# Reading a nanobody interface on a cupin protein, swap by swap

Our target was a Cupin type-2 domain-containing protein: MKIKRNGSDPSAKGPADYFTGTVRIDAPFQGTIPAQVSGATVTFEPGARTAWHTHPLGQTLIVLSGSGRAQREGGAVEEIRAGDIIWFEPGEKHWHGASATTAMTHIAIAEALDGKVVDWMEKVTDEQYRG

Our starting binder was this nanobody: QVKLEESGGGSVQTGGSLRLTCAASGRTFNTYNMGWFRQAPGKEREFVSGISSSGDYTGYADSVKGRFTISRDNAKNTVDLQMNSLKPEDTAIYYCAARSWPSNSDDPRGYAYWGQGTQVTVSS

Backbone model:
């Protein structure tokens, strides 16, 4: 049993190529062999969000605090709130982030397939973000 | 934060070997996934090899598989790249990089900290 203590790892800034706005990444974890699972706690400032992306084996979000927005390609922008669990299907193009006025923190969990965990695509425009 | 410094570069003939070392200073080295990248003149920076924070997972670019071996020593805060059977195509500046975020090991955009690089030159 291994416990990841929040605050034991240095906070990291989300790479600018994958995010709009300011994003913090905390408490990263990786399963040991043979597990392929990994994740982190991700905090978005108001208006911040991911680029469009897919996960080969899907992605789980667990919202810890605040209010956010998420969208799958071809769907409406949906509000997500603390306590919500969001599942994105394998290969489903999507994005997620904070609401325009409130920060949002979620855990993200995904699995690698053949060494790949994510495929990052284009940034989400302000028009797309607003819905 | 982590500060990274590469060493062990130099000139070698085709078929030769070099061992690169990346020394990390700063806190929490054992929490970073590490990678080696290289950049030849006029080319984009490309992935060479990666190793997870525990050392359990390693990855290699197809062009170096079977010739290069990545390892880490968390007690010494080092990552090594053993390069065997070197070819002129391996000539480049080699960079050590660190990421704390779960991402594809071959994507340089996911790495937050980079060394200054060390030159490797492989002559015919």
């Amino acid at each position: 049993m291994k416990i990841k203590r929040n605050g034991s790892d240095p906070s990291a800034k989300g790479p600018a190529d994958y995010f709009t706005g300011t994003v913090r990444i905390d408490a990263p974890f990786q399963g040991t062999i043979p597990a392929q699972v990994s994740g982190a706690t991700v905090t978005f400032e108001p208006g911040a969000r991911t680029a469009w992306h897919t996960h080969p084996l899907g992605q789980t979000l667990i919202v810890l605090s605040g209010s956010g927005r998420a969208q799958r390609e071809g769907g409406a922008v949906e509000e997500i709130r603390a306590g919500d669990i969001i599942w994105f299907e394998p290969g489903e193009k999507h994005w997620h982030g904070a609401s325009a006025t409130t920060a949002m923190t979620h855990i993200a969990i995904a699995e690698a397939l053949d060494g790949k965990v994510v495929d990052w695509m284009e940034k989400v425009t302000d028009e797309q973000y607003r819905g | 934060q982590v500060k990274l410094e590469e060493s062990g570069g130099g000139s070698v003939q085709t078929g030769g070997s070099l061992r690169l070392t990346c020394a990390a200073s700063g806190r929490t080295f054992n929490t970073y996934n590490m990678g080696w990248f290289r950049q030849a003149p006029g080319k984009e920076r490309e992935f060479v090899s990666g190793i997870s924070s525990s050392g359990d997972y390693t990855g290699y670019a197809d062009s170096v598989k079977g010739r290069f071996t990545i390892s880490r020593d968390n007690a010494k805060n080092t990552v090594d790249l053993q390069m065997n059977s070197l070819k002129p195509e391996d000539t480049a500046i080699y960079y050590c990089a660190a990421r704390s975020w779960p991402s594809n090991s071959d994507d340089p955009r996911g790495y937050a900290y980079w060394g200054q690089g060390t030159q490797v030159t492989v002559s015919s």

Nothing here was measured: every structure and every effect on binding was predicted. Numbering runs sequentially along each chain, without an antibody scheme.

Let's walk around the site. The binder's CDR1 loop rested on target Asp9 and Pro10, and CDR2 met the target loop around Ile33. CDR3 reached across the target's helical Asp17 and Tyr18, its strand residues Ile25, Ser38, Gly39 and Trp120, and its loop from Lys116 to Val118.

A script chose the swaps, all in the binder. Each candidate was built from, and compared with, the best design so far, which I'll call the parent sequence.

## Asp107 to Trp

Swapping Asp107 to Trp was computed to be highly unfavorable. The aspartate had hydrogen-bonded to target Tyr18, and the candidate could not be reliably placed on the target. Perhaps a bulky ring did not fit where a small polar group had sat.

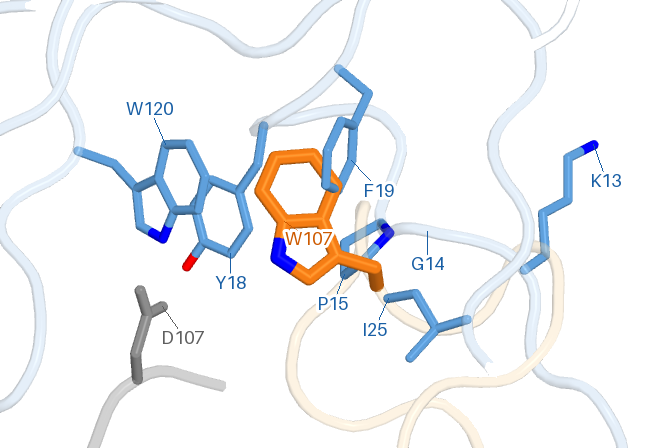
Asp107 to Trp overlaid on the parent's pose, with the old side chain gray, the new one orange, and target residues, including Pro15, Tyr18 and Trp120, blue. In every panel, a dashed line is a polar contact in that particular model; the description keeps to bonds found in a majority of the models.

## Ser54 to Asn

With Ser54 to Asn, the nanobody was predicted to bind better, and this became the parent sequence. Serine had no lasting contact, whereas asparagine brushed target Gly31 and Thr32. Nearby, binder Asp56 gained a hydrogen bond to the backbone of target Ile33, while binder Tyr57 shifted its bond from there to target Pro34. The longer polar side chain may have helped CDR2 settle.

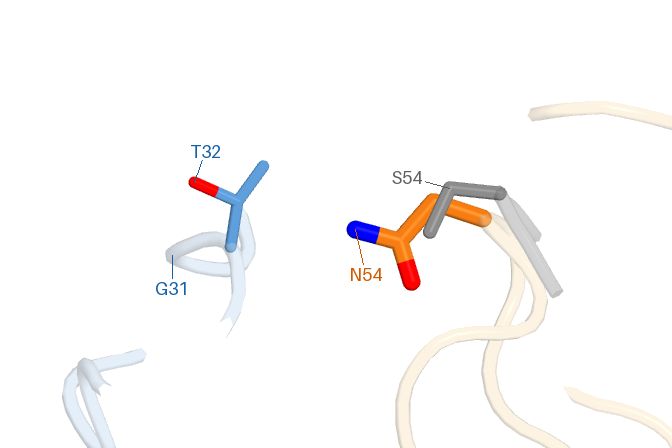
Ser54 to Asn beside target Gly31 and Thr32.

## Asp106 to Gln

Asp106 to Gln made binding less likely, by the model. Aspartate had formed a salt bridge with target Lys116, and neutral glutamine found no regular partner. That suggested the charge mattered, although binder Tyr57 also rearranged its hydrogen bonds.

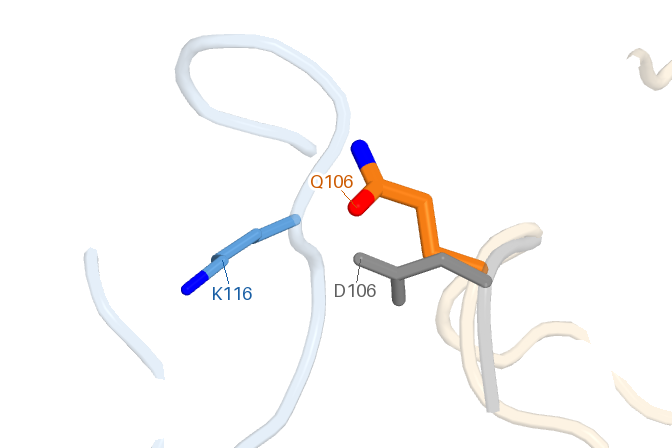
Asp106 to Gln beside target Lys116.

## Thr28 to Ser, Ser103 to Thr, Asn104 to Ile

The candidate combining Thr28 to Ser, Ser103 to Thr and Asn104 to Ile was predicted to bind far worse. No dependable complex emerged. Binder Asn104 had hydrogen-bonded to the backbone of target Val117 and Val118, which an isoleucine side chain cannot do, but the blame could not be assigned to one swap.

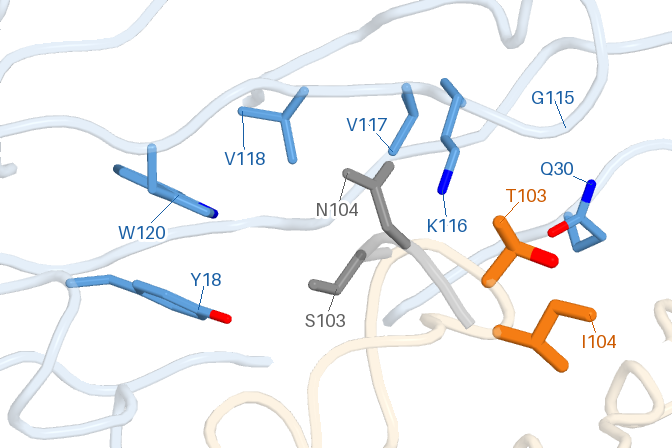
Asn104 to Ile and Ser103 to Thr overlaid on the parent's pose, near target Tyr18, Val117 and Val118.

## Thr28 to Ile, Asn54 to Arg, Tyr57 to Leu

Together, Thr28 to Ile, Asn54 to Arg and Tyr57 to Leu were computed to be strongly unfavorable. Isoleucine still rested on target Pro10. Arginine hydrogen-bonded to target Thr32 but brought positive charge near target Lys2. Leucine kept contact with target Ile33 but lacked tyrosine's hydrogen bonds to target Pro34, Ala35 and Gln36. Repulsion and lost bonds could both have contributed.

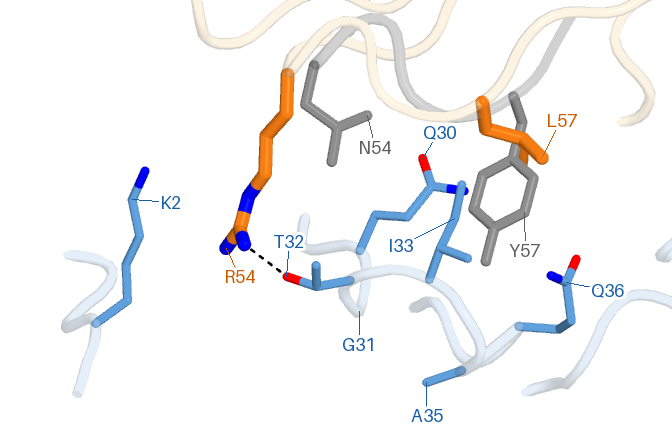
Tyr57 to Leu and Asn54 to Arg near target Lys2, Thr32, Ile33 and Gln36.

## Asn54 to Ile

Asn54 to Ile gave a candidate predicted to bind worse. Isoleucine lay against target Thr32, but binder Tyr57 lost its bonds to the backbone of target Pro34 and Ala35 and its packing against target Gln36. The local gain apparently came at a neighbor's expense.

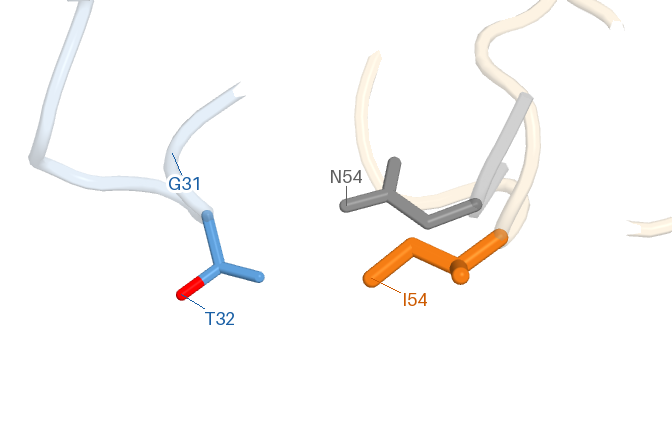
Asn54 to Ile beside target Gly31 and Thr32.

## Ser103 to Arg, Asn104 to Arg, Gly110 to Tyr

By the model, binding became far less likely with Ser103 to Arg, Asn104 to Arg and Gly110 to Tyr. The candidate's placement was uncertain. In the parent sequence, the glycine backbone had bonded to target Tyr18, and the asparagine had touched target Lys116. Crowding and charge repulsion were both plausible causes.

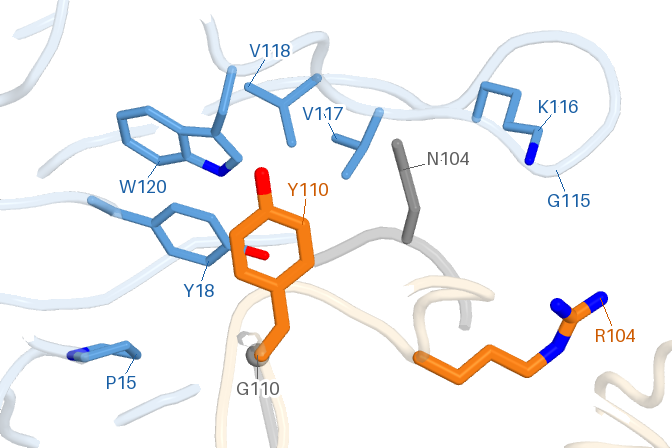
Gly110 to Tyr and Asn104 to Arg overlaid on the parent's pose, near target Tyr18 and Lys116.

## Pro102 to Gly

Pro102 to Gly was computed to be favorable and was carried forward. Proline had rested on target Ser38 and Gly39, while glycine made a backbone hydrogen bond to target Trp120. Next door, binder Trp101 left target Pro15, Tyr18 and Phe19 and gained a hydrogen bond to target Ser38. Removing proline's rigid ring probably let the loop reseat itself.

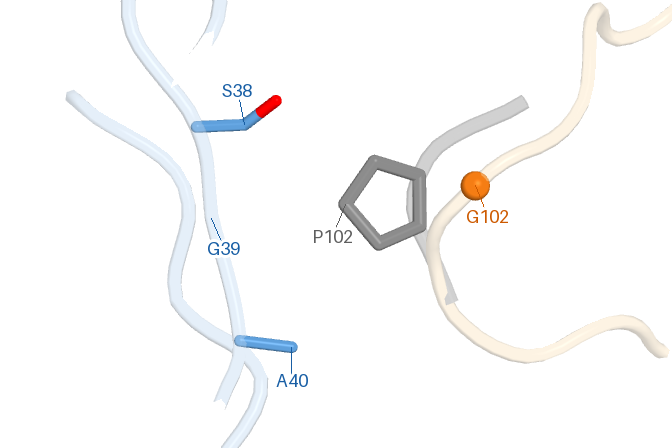
Pro102 to Gly beside target Ser38, Gly39 and Ala40.

## Thr31 to Ile, Ser100 to Asp, Asn104 to Asp

With Thr31 to Ile, Ser100 to Asp and Asn104 to Asp, the nanobody was predicted to bind worse. Yet isoleucine added contact with target Pro10, and binder Asp100 met target Ala12. Binder Asp104 kept the bonds to the target backbone and added a salt bridge to target Lys116. These contacts did not explain the decline.

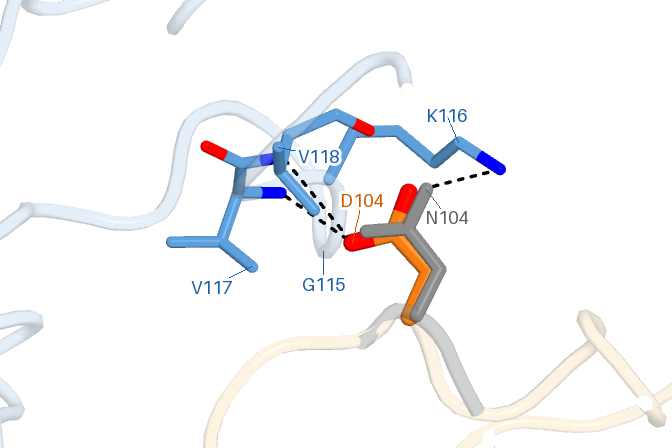
Asn104 to Asp beside target Lys116, Val117 and Val118.

## Thr31 to Ile, Asn33 to Gly, Ser100 to Leu

Thr31 to Ile, Asn33 to Gly and Ser100 to Leu made binding more likely, by the model, and all three entered the parent sequence. Isoleucine kept target Asp9 and also reached target Pro28, while binder position 33 had no persistent contact before or after. Where serine had only grazed the surface, leucine nestled against target Ala12, Pro15 and Ile25. Better hydrophobic packing was a likely reason, though no swap was isolated.

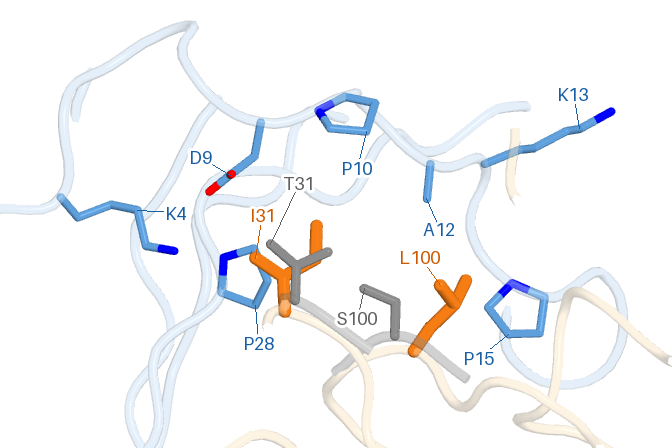
Thr31 to Ile and Ser100 to Leu near target Asp9, Ala12, Pro15 and Pro28.

## Asp106 to Leu

The swap of Asp106 to Leu was computed to be unfavorable. The salt bridge to target Lys116 disappeared, and leucine offered nothing in its place. As with glutamine, losing the charge seemed costly.

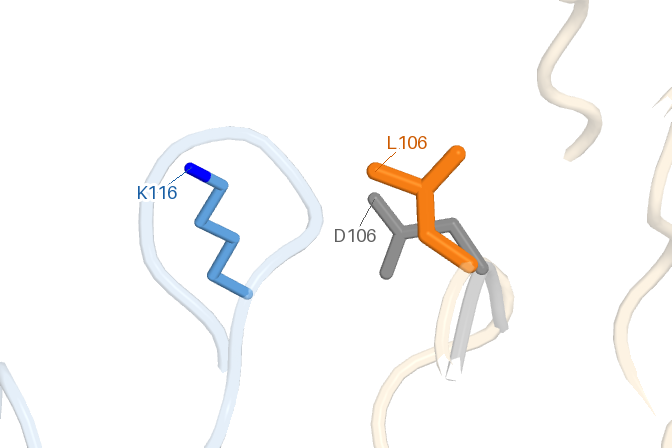
Asp106 to Leu beside target Lys116.

## Tyr32 to Leu, Asp56 to Gly, Arg109 to Asn

A candidate carrying Tyr32 to Leu, Asp56 to Gly and Arg109 to Asn was predicted to bind worse. Leucine lost a faint contact with target Pro10, while asparagine stayed against target Asp17 and Tyr18, adding a hydrogen bond to the former. Glycine gave up the bond to target Ile33, and binder Tyr57 lost its contacts with target Ile33 through Ala35. A loosened CDR2 may have outweighed the gain.

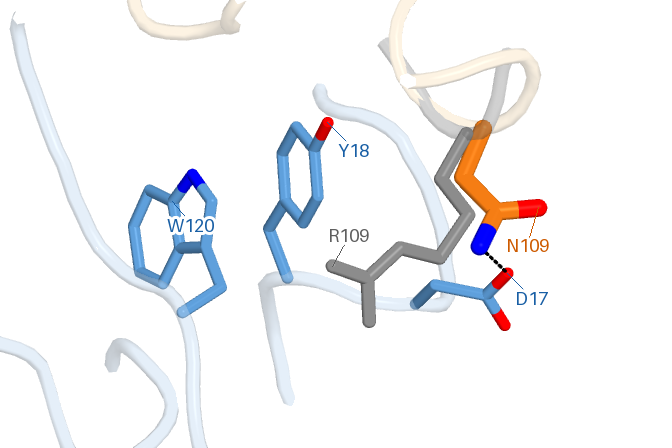
Arg109 to Asn beside target Asp17 and Tyr18.

## Asp106 to Glu

Asp106 to Glu was computed to be about neutral, so the parent sequence kept aspartate. Glutamate preserved the salt bridge and lay against target Lys116. Set beside glutamine and leucine, it suggested that negative charge mattered more than length.

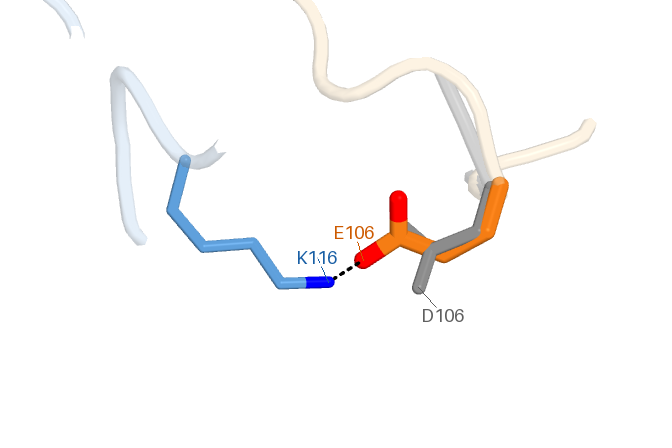
Asp106 to Glu beside target Lys116.

## Asn104 to Tyr

On its own, Asn104 to Tyr left the nanobody far less likely to bind, by the model. No trustworthy bound arrangement was found. The compact amide had bonded to the backbone of target Val117 and Val118, where a large ring probably could not take its place.

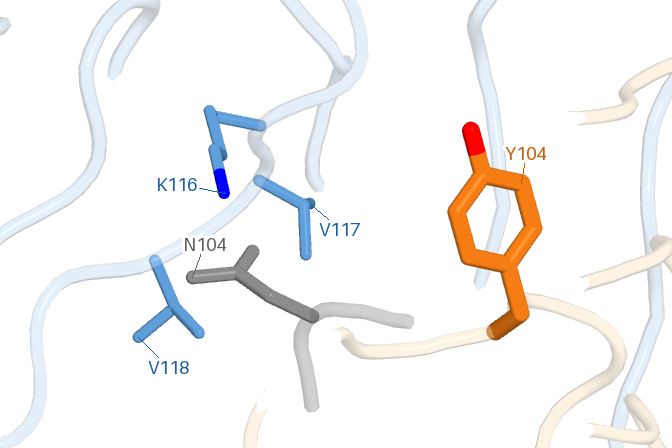
Asn104 to Tyr overlaid on the parent's pose, near target Lys116, Val117 and Val118.

## Leu100 to Asp

After Leu100 to Asp, the nanobody was predicted to bind worse. Leucine's packing against target Ala12, Pro15 and Ile25 gave way to glancing contact with target Ala12 and Lys13. This largely nonpolar patch seemed a poor home for a short, charged side chain, which might also explain the earlier candidate with aspartate here.

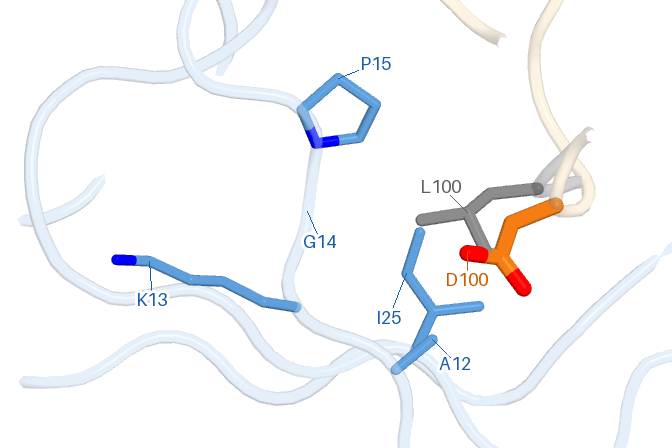
Leu100 to Asp near target Ala12, Lys13, Pro15 and Ile25.

## Tyr57 to Asn, Trp101 to Leu, Asn104 to Phe

The combination of Tyr57 to Asn, Trp101 to Leu and Asn104 to Phe was computed to be very unfavorable. It yielded no reliable placement. The original residues had engaged the target's Ile33 loop, Ser38 strand and Val117 backbone, respectively, so any of these swaps could have contributed.

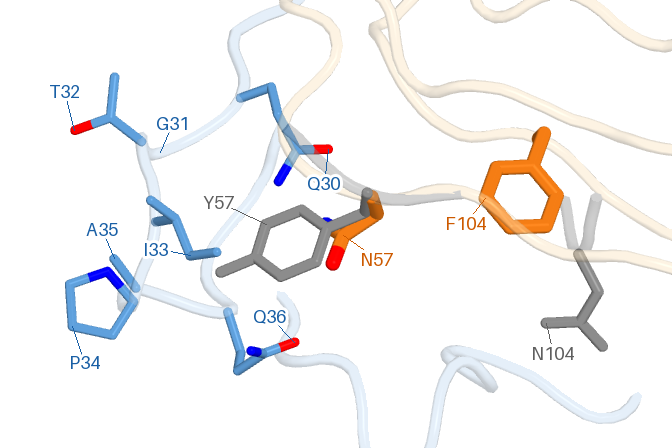
Tyr57 to Asn and Asn104 to Phe overlaid on the parent's pose, with target Gln30 through Gln36.

## Arg27 to Tyr, Asp56 to Ser, Asn104 to Asp

Binding was less likely, by the model, with Arg27 to Tyr, Asp56 to Ser and Asn104 to Asp. Tyrosine retained arginine's contact with target Pro10. Serine touched target Ile33 without the former hydrogen bond, and binder Tyr57 lost its bond to target Pro34. Binder Asp104 again paired with target Lys116, apparently without making up for those losses.

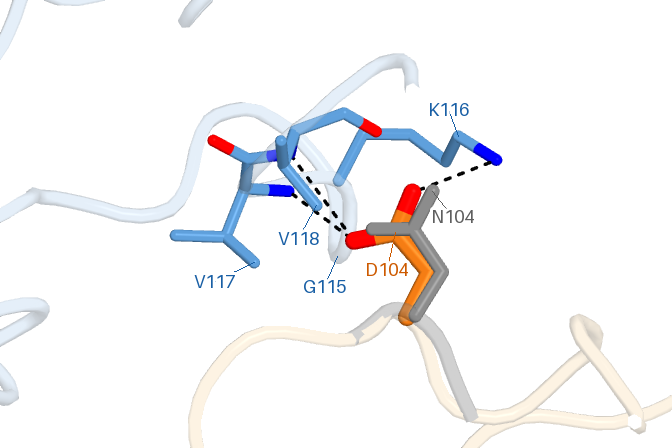
Asn104 to Asp with target Gly115 through Val118.

## The final design and what this target wants

The best design carried Thr31 to Ile, Asn33 to Gly, Ser54 to Asn, Ser100 to Leu and Pro102 to Gly. It was predicted to bind far better than the start, with a confidently modelled interface.

Here is its sequence: QVKLEESGGGSVQTGGSLRLTCAASGRTFNIYGMGWFRQAPGKEREFVSGISSNGDYTGYADSVKGRFTISRDNAKNTVDLQMNSLKPEDTAIYYCAARLWGSNSDDPRGYAYWGQGTQVTVSS

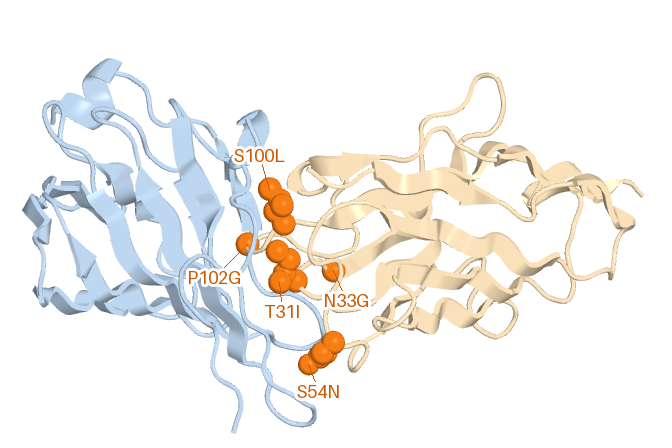
The whole final complex, with the target pale blue, the binder pale orange and side chains that differ from the start as orange spheres.

So what should you take away? In CDR3, the predictions favored hydrophobic leucine at 100 against target Ala12, Pro15 and Ile25, and flexible glycine at 102, with binder Trp101 lying on the target's strands. They favored asparagine at 104 for the target backbone, either acid at 106 for target Lys116, and aspartate over tryptophan at 107, beside target Tyr18.

In CDR2, they favored polar groups able to bond to the backbone of target Gly31 through Ala35, supplied by binder Asn54, Asp56 and Tyr57. In CDR1, Ile31 added packing. Support for binder positions 31, 56, 57 and 101 came only from contacts and combined swaps.

The predictions argued against bulky rings at binder positions 104 and 107, neutral residues at 106, aspartate at 100, and isoleucine at 54. They also cautioned against gaining a local contact at the price of CDR2's hydrogen bonds to the target backbone.